Side-chain swaps in a nanobody designed against a DUF2185 protein

Target, a DUF2185 domain-containing protein from Burkholderiaceae, possibly one domain of it: MRGWSFKDPMNTAVIANRKIIFEHAWISYVSHDSDDGAWQFHSNQPEPIAESDAVVVSLKKIVDLDSTVLYLSDLPMGWHAWRDFPDAPWQKAEMR

Starting nanobody (VHH): DVQLVESGGGLVQPGGSLRLSCAYSGSNFYPTYADWYRQAPGKERELVAGIRIRLFASADSTNYADSVKGRFTISRDSAKNTVYLQMNSLKPEDTAVYYCNAEVVRGSGVYNYWGQGTQVTVSS

A model of the two together, with the target as the first chain:
Amino acid sequence: MRGWSFKDPMNTAVIANRKIIFEHAWISYVSHDSDDGAWQFHSNQPEPIAESDAVVVSLKKIVDLDSTVLYLSDLPMGWHAWRDFPDAPWQKAEMR
Amino acid sequence: DVQLVESGGGLVQPGGSLRLSCAYSGSNFYPTYADWYRQAPGKERELVAGIRIRLFASADSTNYADSVKGRFTISRDSAKNTVYLQMNSLKPEDTAVYYCNAEVVRGSGVYNYWGQGTQVTVSS
Repeated sequence: MRGWSFKDPMNTAVIANRKIIFEHAWISYVSHDSDDGAWQFHSNQPEPIAESDAVVVSLKKIVDLDSTVLYLSDLPMGWHAWRDFPDAPWQKAEMR
Repeated sequence: DVQLVESGGGLVQPGGSLRLSCAYSGSNFYPTYADWYRQAPGKERELVAGIRIRLFASADSTNYADSVKGRFTISRDSAKNTVYLQMNSLKPEDTAVYYCNAEVVRGSGVYNYWGQGTQVTVSS
């Protein structure tokens, strides 16, 4: 089993799109927000993201669902990452 | 694709108020920011107000041009895909076409999508 590479503890509360948790949607977008230090995980969907799409889960739950998230463990606050298909390498940039 | 539609412009007297709306829709939509810009005749388009779009948005980050601080308020409706610009204490120098813009990450880069604009005229 890969070691835990996040500085955040496994039980850190994170925000995720419910489709990732309940509908097996793949993770296409991740932010590490400077506003409050929070992590958010989103999937590609045809409609704009709404508050009703949000759930709070543990960071461990996300990593268990998709271990490619471990490649983002060093993503600084104020940065985000995205990709065009499942398991593609992450593209990363600082948010403005 | 991402589409933005502005509404709420019009003619108003100095000291009056208007509320602009920008409805956005589309697929593959990861908006990180929505902005209002304006362009007066013979001038460059300028940023008026911006808001960072996040889930649990009671802590939205906003920014304003100095010329509108205290008079204009940007906000969004978390139940709708709409960004607002509340414009109070309007002055003739606020006369411009107002554009909304969404900054979206996708594929290899960062993309900006623009609405068609709505005219605001402040005149006696």

The target site includes the acidic residues Asp33, Asp35 and Asp36, the rings of Tyr29, His42 and Trp82, a stretch from Ser43 to Ala54, and the C-terminal Met95 and Arg96. Numbering is sequential along each chain and follows no antibody scheme. All structures and outcomes here are computational predictions, untested by experiment. Each variant is built on and compared with the current lead, initially the starting nanobody.

(1) Arg52→Trp in CDR2, with Glu103→Gln and Arg106→Pro in CDR3, ranks far lower. In the lead, Arg52 forms salt bridges with target Asp33 and Asp35, Glu103 pairs with target Arg96, and Arg106 is peripheral. The variant cannot be placed reliably on the target. Losing charge pairs at two positions is a plausible cause, but the swaps cannot be separated.

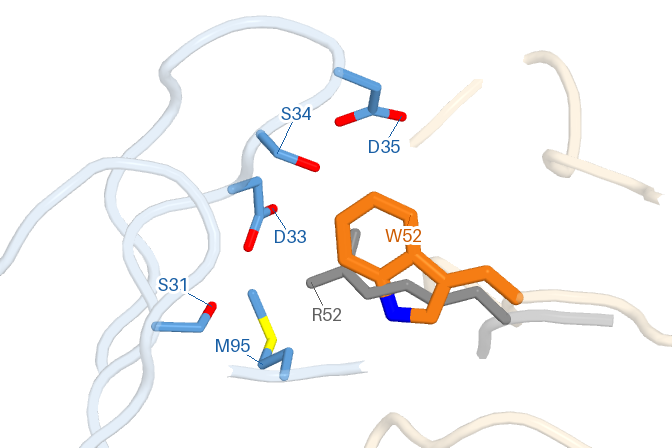
Arg52→Trp near target Asp33, Asp35 and Met95, with the old side chain gray, the new one orange and target residues blue. In every panel, a dashed line is a polar contact in that particular model; some don't hold up in repeat predictions, and the text doesn't count them.

(2) Ser27→Tyr in CDR1 leaves the ranking about the same. The serine only grazes target Gln45 and Pro46, whereas the tyrosine rests against Pro46. Aromatic rings often pair well with proline, but this contact brings no evident gain, and Ser27 stays.

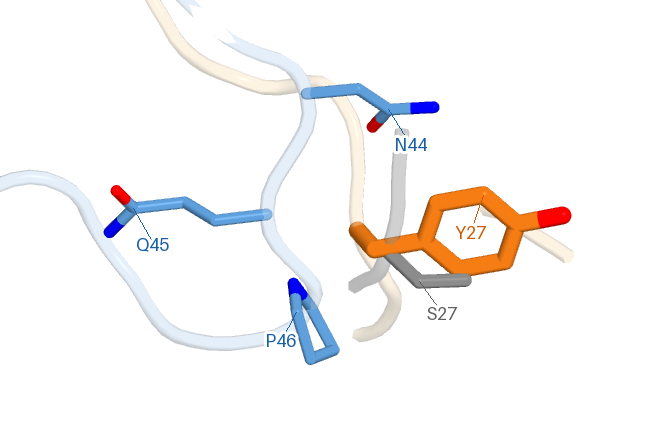
Ser27→Tyr with target Asn44, Gln45 and Pro46.

(3) The predicted effect of Ser108→Ala in CDR3 is neutral. Serine brushes target Gln91, and alanine brushes Gln91 and Trp82. The hydroxyl appears to contribute little, and the lead is unchanged.

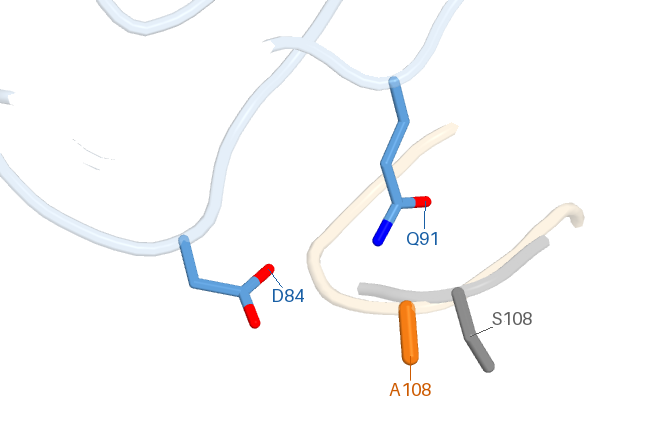
Ser108→Ala with target Asp84 and Gln91.

(4) Arg52→His in CDR2, combined with Val105→Ile and Ser108→Asn in CDR3, is computed to be strongly unfavorable. No dependable binding arrangement emerges. Histidine is shorter than arginine and mostly neutral, so it may not maintain the bridges to target Asp33 and Asp35. Isoleucine also adds bulk where Val105 meets target Tyr29 and Trp82, so the cause remains open.

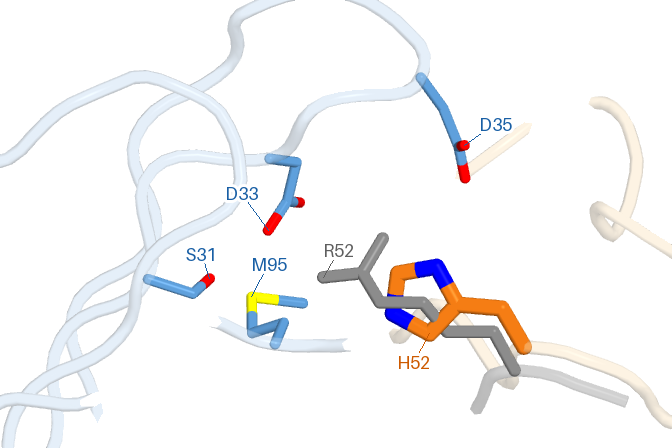
Arg52→His with target Ser31, Asp33, Asp35 and Met95.

(5) Swapping the nanobody's Asp35→Trp in CDR1 ranks lower. The aspartate forms a salt bridge with target Arg96, and with tryptophan the complex is too uncertain to read contacts from. The lost charge, the added bulk or both may be responsible.

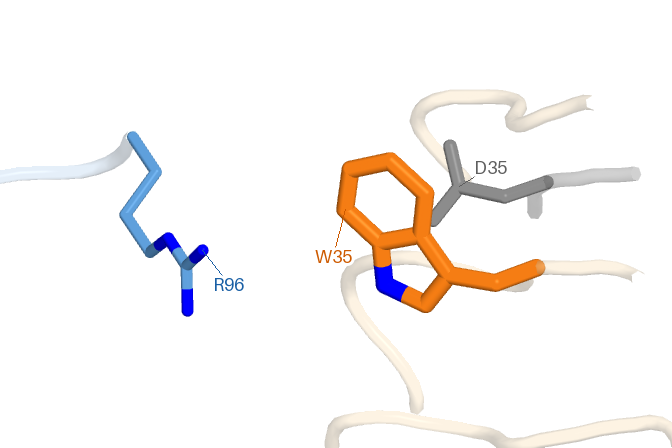
Nanobody Asp35→Trp with target Arg96.

(6) Glu103→Asp in CDR3 ranks higher and becomes the current lead. Both acids bridge to target Arg96, but aspartate is one carbon shorter and may seat the loop differently. Nearby, Val110 gains contact with target Trp82 and Ser108 gains a backbone hydrogen bond to target Asp84. Hydrogen bonds from nanobody Asn28, Ser61 and Gly107 are lost, so the contacts only partly explain the gain.

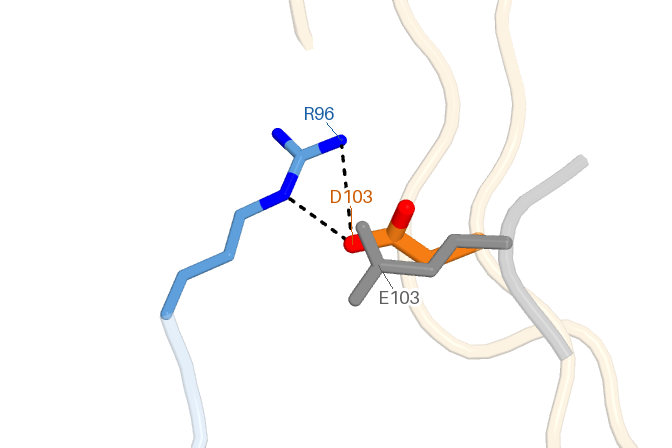
Glu103→Asp with target Arg96.

(7) For Phe29→Ser in CDR1, the predicted effect is strongly negative. In the current lead the ring only skims target Ile49, and serine makes no consistent target contact. Farther away, Arg52 loses its packing on target Met95 and Arg54 its packing on target Asp33. Direct contacts do not account for so large a drop; the phenylalanine may instead support the nanobody's own loop structure.

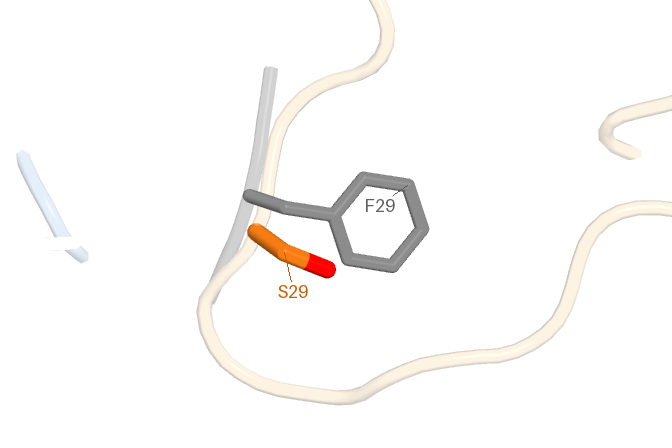
Phe29→Ser, with no target residue close enough to be drawn.

(8) Tyr30→Phe in CDR1, Arg54→Lys in CDR2 and Arg106→Thr in CDR3 are together computed to be favorable, and all three carry forward. Phe30 gives up a hydrogen bond to the backbone of target Ser43 but still lies against Tyr29, His42 and Ile49. Lys54 keeps the positive charge and the salt bridges to target Asp33, Asp35 and Asp36. Position 106 remains marginal. Elsewhere, Leu55 gains contact with target Ile15, while Arg52 loses its bridge to target Asp35. No single swap can be credited.

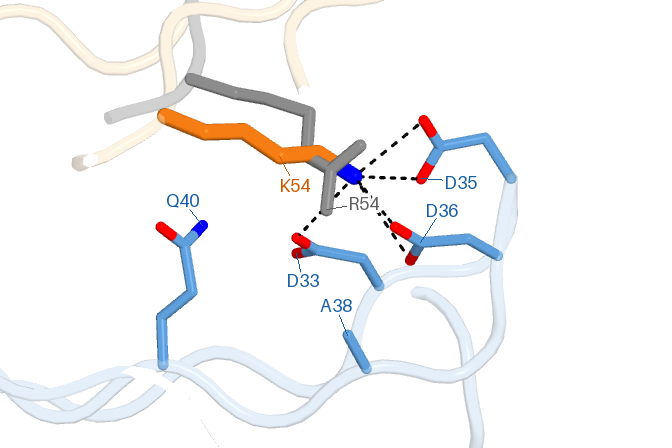
Arg54→Lys with target Asp33, Asp35, Asp36 and Gln40.

(9) Ala57→Thr in CDR2 has a positive predicted effect and gives the next lead. Alanine makes a backbone hydrogen bond to target Glu51, which threonine hardly reaches, so the local contact does not explain the result. In CDR1, however, Ser27 now meets target Pro46, and Asn28 gains packing on Asn44 and a backbone hydrogen bond with Gln45. A shift in how the nanobody sits may be the source of the gain.

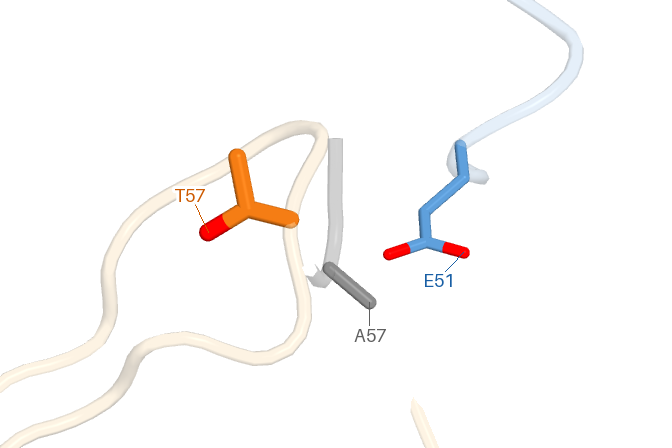
Ala57→Thr with target Glu51.

(10) Tyr33→Gln in CDR1 ranks much lower. The tyrosine lies against target Met95 and Arg96, while glutamine retains only a slight contact with Arg96. A broad aromatic face probably suits these long side chains better than a flexible amide does. A new contact between Leu55 and target Tyr29 does not compensate.

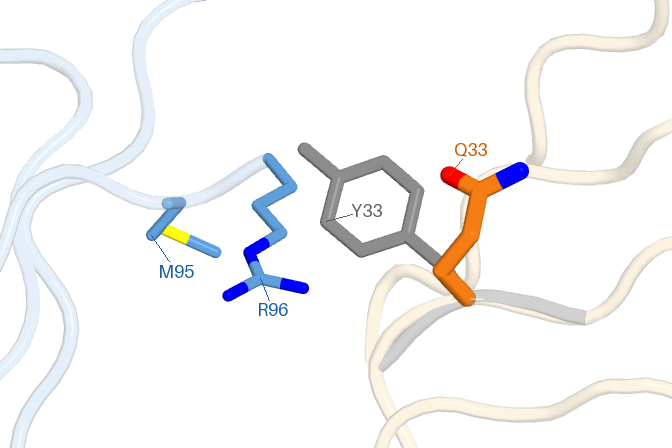
Tyr33→Gln with target Met95 and Arg96.

(11) Asn28→Gly in CDR1 is computed to be highly unfavorable. Asn28 rests on target Asn44 and hydrogen-bonds to the Gln45 backbone through both its main chain and its side chain. With glycine, the position of the nanobody becomes uncertain. Removing the amide, and perhaps loosening the loop, may undo this attachment.

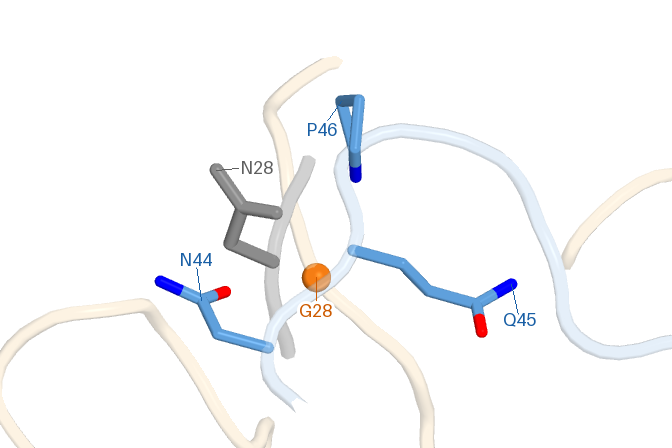
Asn28→Gly with target Asn44, Gln45 and Pro46.

(12) The predicted effect of Leu55→Ser and Phe56→Asn in CDR2, with Gly109→Ile in CDR3, is sharply negative. Leu55 contacts target His42 and Ile49, and Phe56 covers a patch including Ile15, Ala16, Ile49 and Ala54. Gly109 only grazes target Trp82. The variant yields no trustworthy complex. Small polar residues probably suit this largely nonpolar patch poorly, although replacing the glycine could also disturb CDR3.

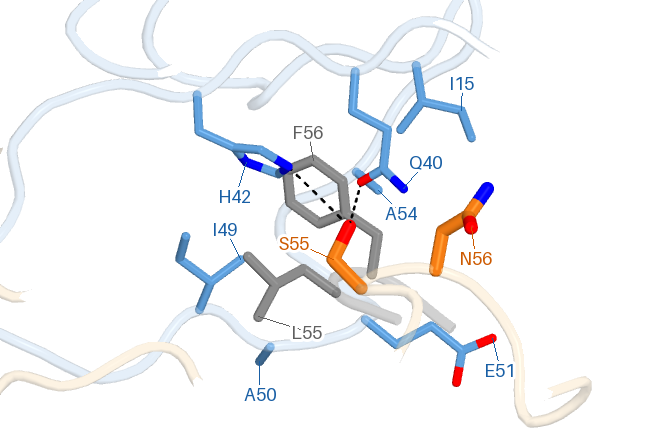
Phe56→Asn and Leu55→Ser with target Ile15, His42, Ile49 and Ala54.

(13) Phe56→Leu in CDR2, with the CDR3 reversions Asp103→Glu and Thr106→Arg, ranks far below the current lead. Of the phenylalanine's broad footprint, leucine keeps only target Ile15, adding a backbone hydrogen bond to Glu51. Glu103 still pairs with target Arg96, and Arg106 stays peripheral. Ser27 and Asn28 lose contacts with the target's Asn44–Pro46 loop. Poorer coverage at position 56 may contribute, but the variant also undoes the favorable swap at 103.

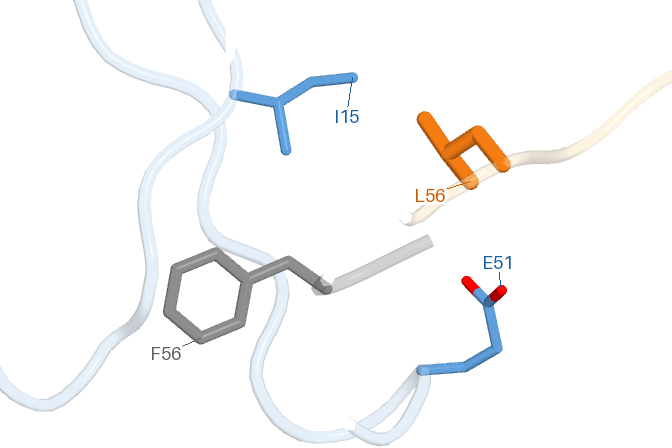
Phe56→Leu with target Ile15 and Glu51, the old nanobody overlaid on the new pose.

(14) Asn28→Ser in CDR1 has a large negative predicted effect. Serine preserves the contact with target Asn44 and the main-chain bond with Gln45, but the side-chain hydrogen bond disappears, as does the contact between Leu55 and target Ile49. Together with the glycine result, this suggests that the reach and bonding of the asparagine amide matter.

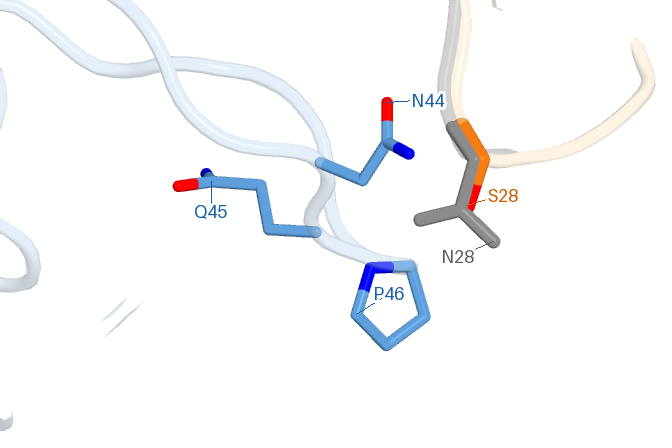
Asn28→Ser with target Asn44, Gln45 and Pro46.

(15) Arg52→Tyr in CDR2 is computed to be unfavorable. In the current lead the arginine makes only slight contact with target Asp35, and tyrosine instead lies against target Arg96. No salt bridge is lost, so the contacts leave the drop unexplained. A positive charge near the target's aspartates may still help, which would fit the tryptophan and histidine variants too.

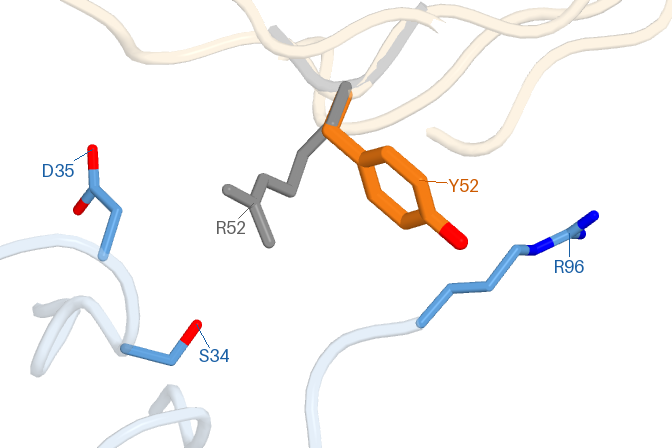
Arg52→Tyr with target Ser34, Asp35 and Arg96.

(16) Phe30→Tyr in CDR1, Leu55→Phe in CDR2 and Asp103→Thr in CDR3 together rank far lower. No reliable placement is found. Phe30 and Leu55 both adjoin target His42 and Ile49, so enlarging both may crowd that surface, while threonine cannot replace the salt bridge to target Arg96. Tyr30 is tolerated in earlier leads, which points toward the other swaps or the combination.

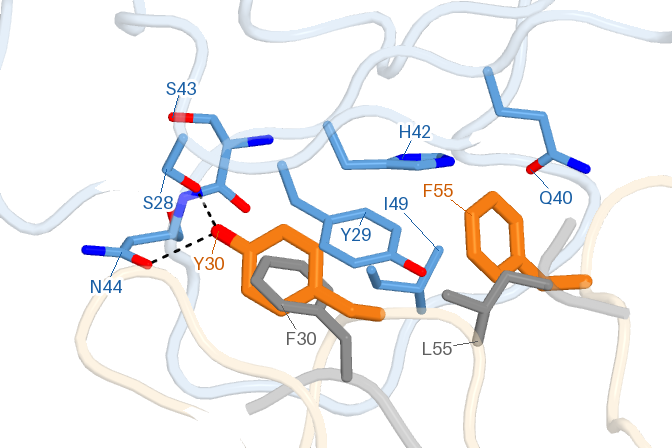
Phe30→Tyr and Leu55→Phe with target Tyr29, Gln40, His42 and Ile49.

The best design overall is variant 9, which carries Tyr30→Phe, Arg54→Lys, Ala57→Thr, Glu103→Asp and Arg106→Thr. It ranks far higher than the starting nanobody, and its interface is predicted with confidence.

Final sequence: DVQLVESGGGLVQPGGSLRLSCAYSGSNFFPTYADWYRQAPGKERELVAGIRIKLFTSADSTNYADSVKGRFTISRDSAKNTVYLQMNSLKPEDTAVYYCNADVVTGSGVYNYWGQGTQVTVSS

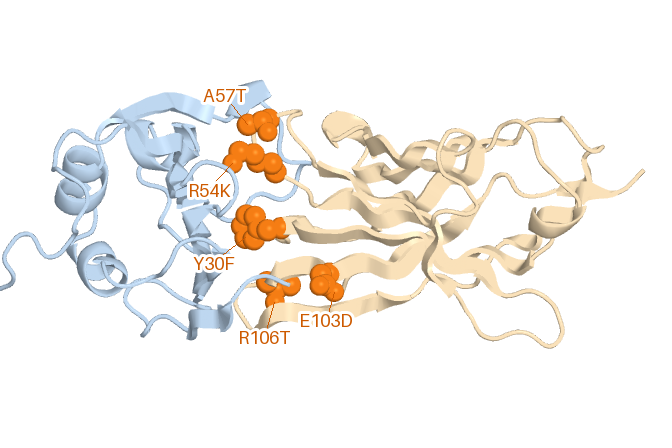
The final complex, with the target pale blue, the nanobody pale orange and the side chains that differ from the start as orange spheres.

The predictions favor a binder that matches two oppositely charged parts of this target. Around target Arg96, they favor aspartates at nanobody positions 35 and 103 and the aromatic ring of Tyr33. Facing target Asp33, Asp35 and Asp36, they favor positive side chains, here Lys54 and the nearby Arg52.

Nanobody Phe30, Leu55 and Phe56 cover the surface around target His42 and Ile49, and Val105 and Val110 meet Trp82. These positions appear to suit nonpolar side chains, though their swaps are either combined with others or untested. Asn28 is favored for its bonds to the target Gln45 backbone, and Phe29 and Thr57 are favored despite little direct contact. Positions 27 and 108 tolerate the single swaps tried. The predictions argue against shortening Asn28, replacing the rings at 29 and 33 with polar residues, putting a ring at 52, or removing the acids that face target Arg96.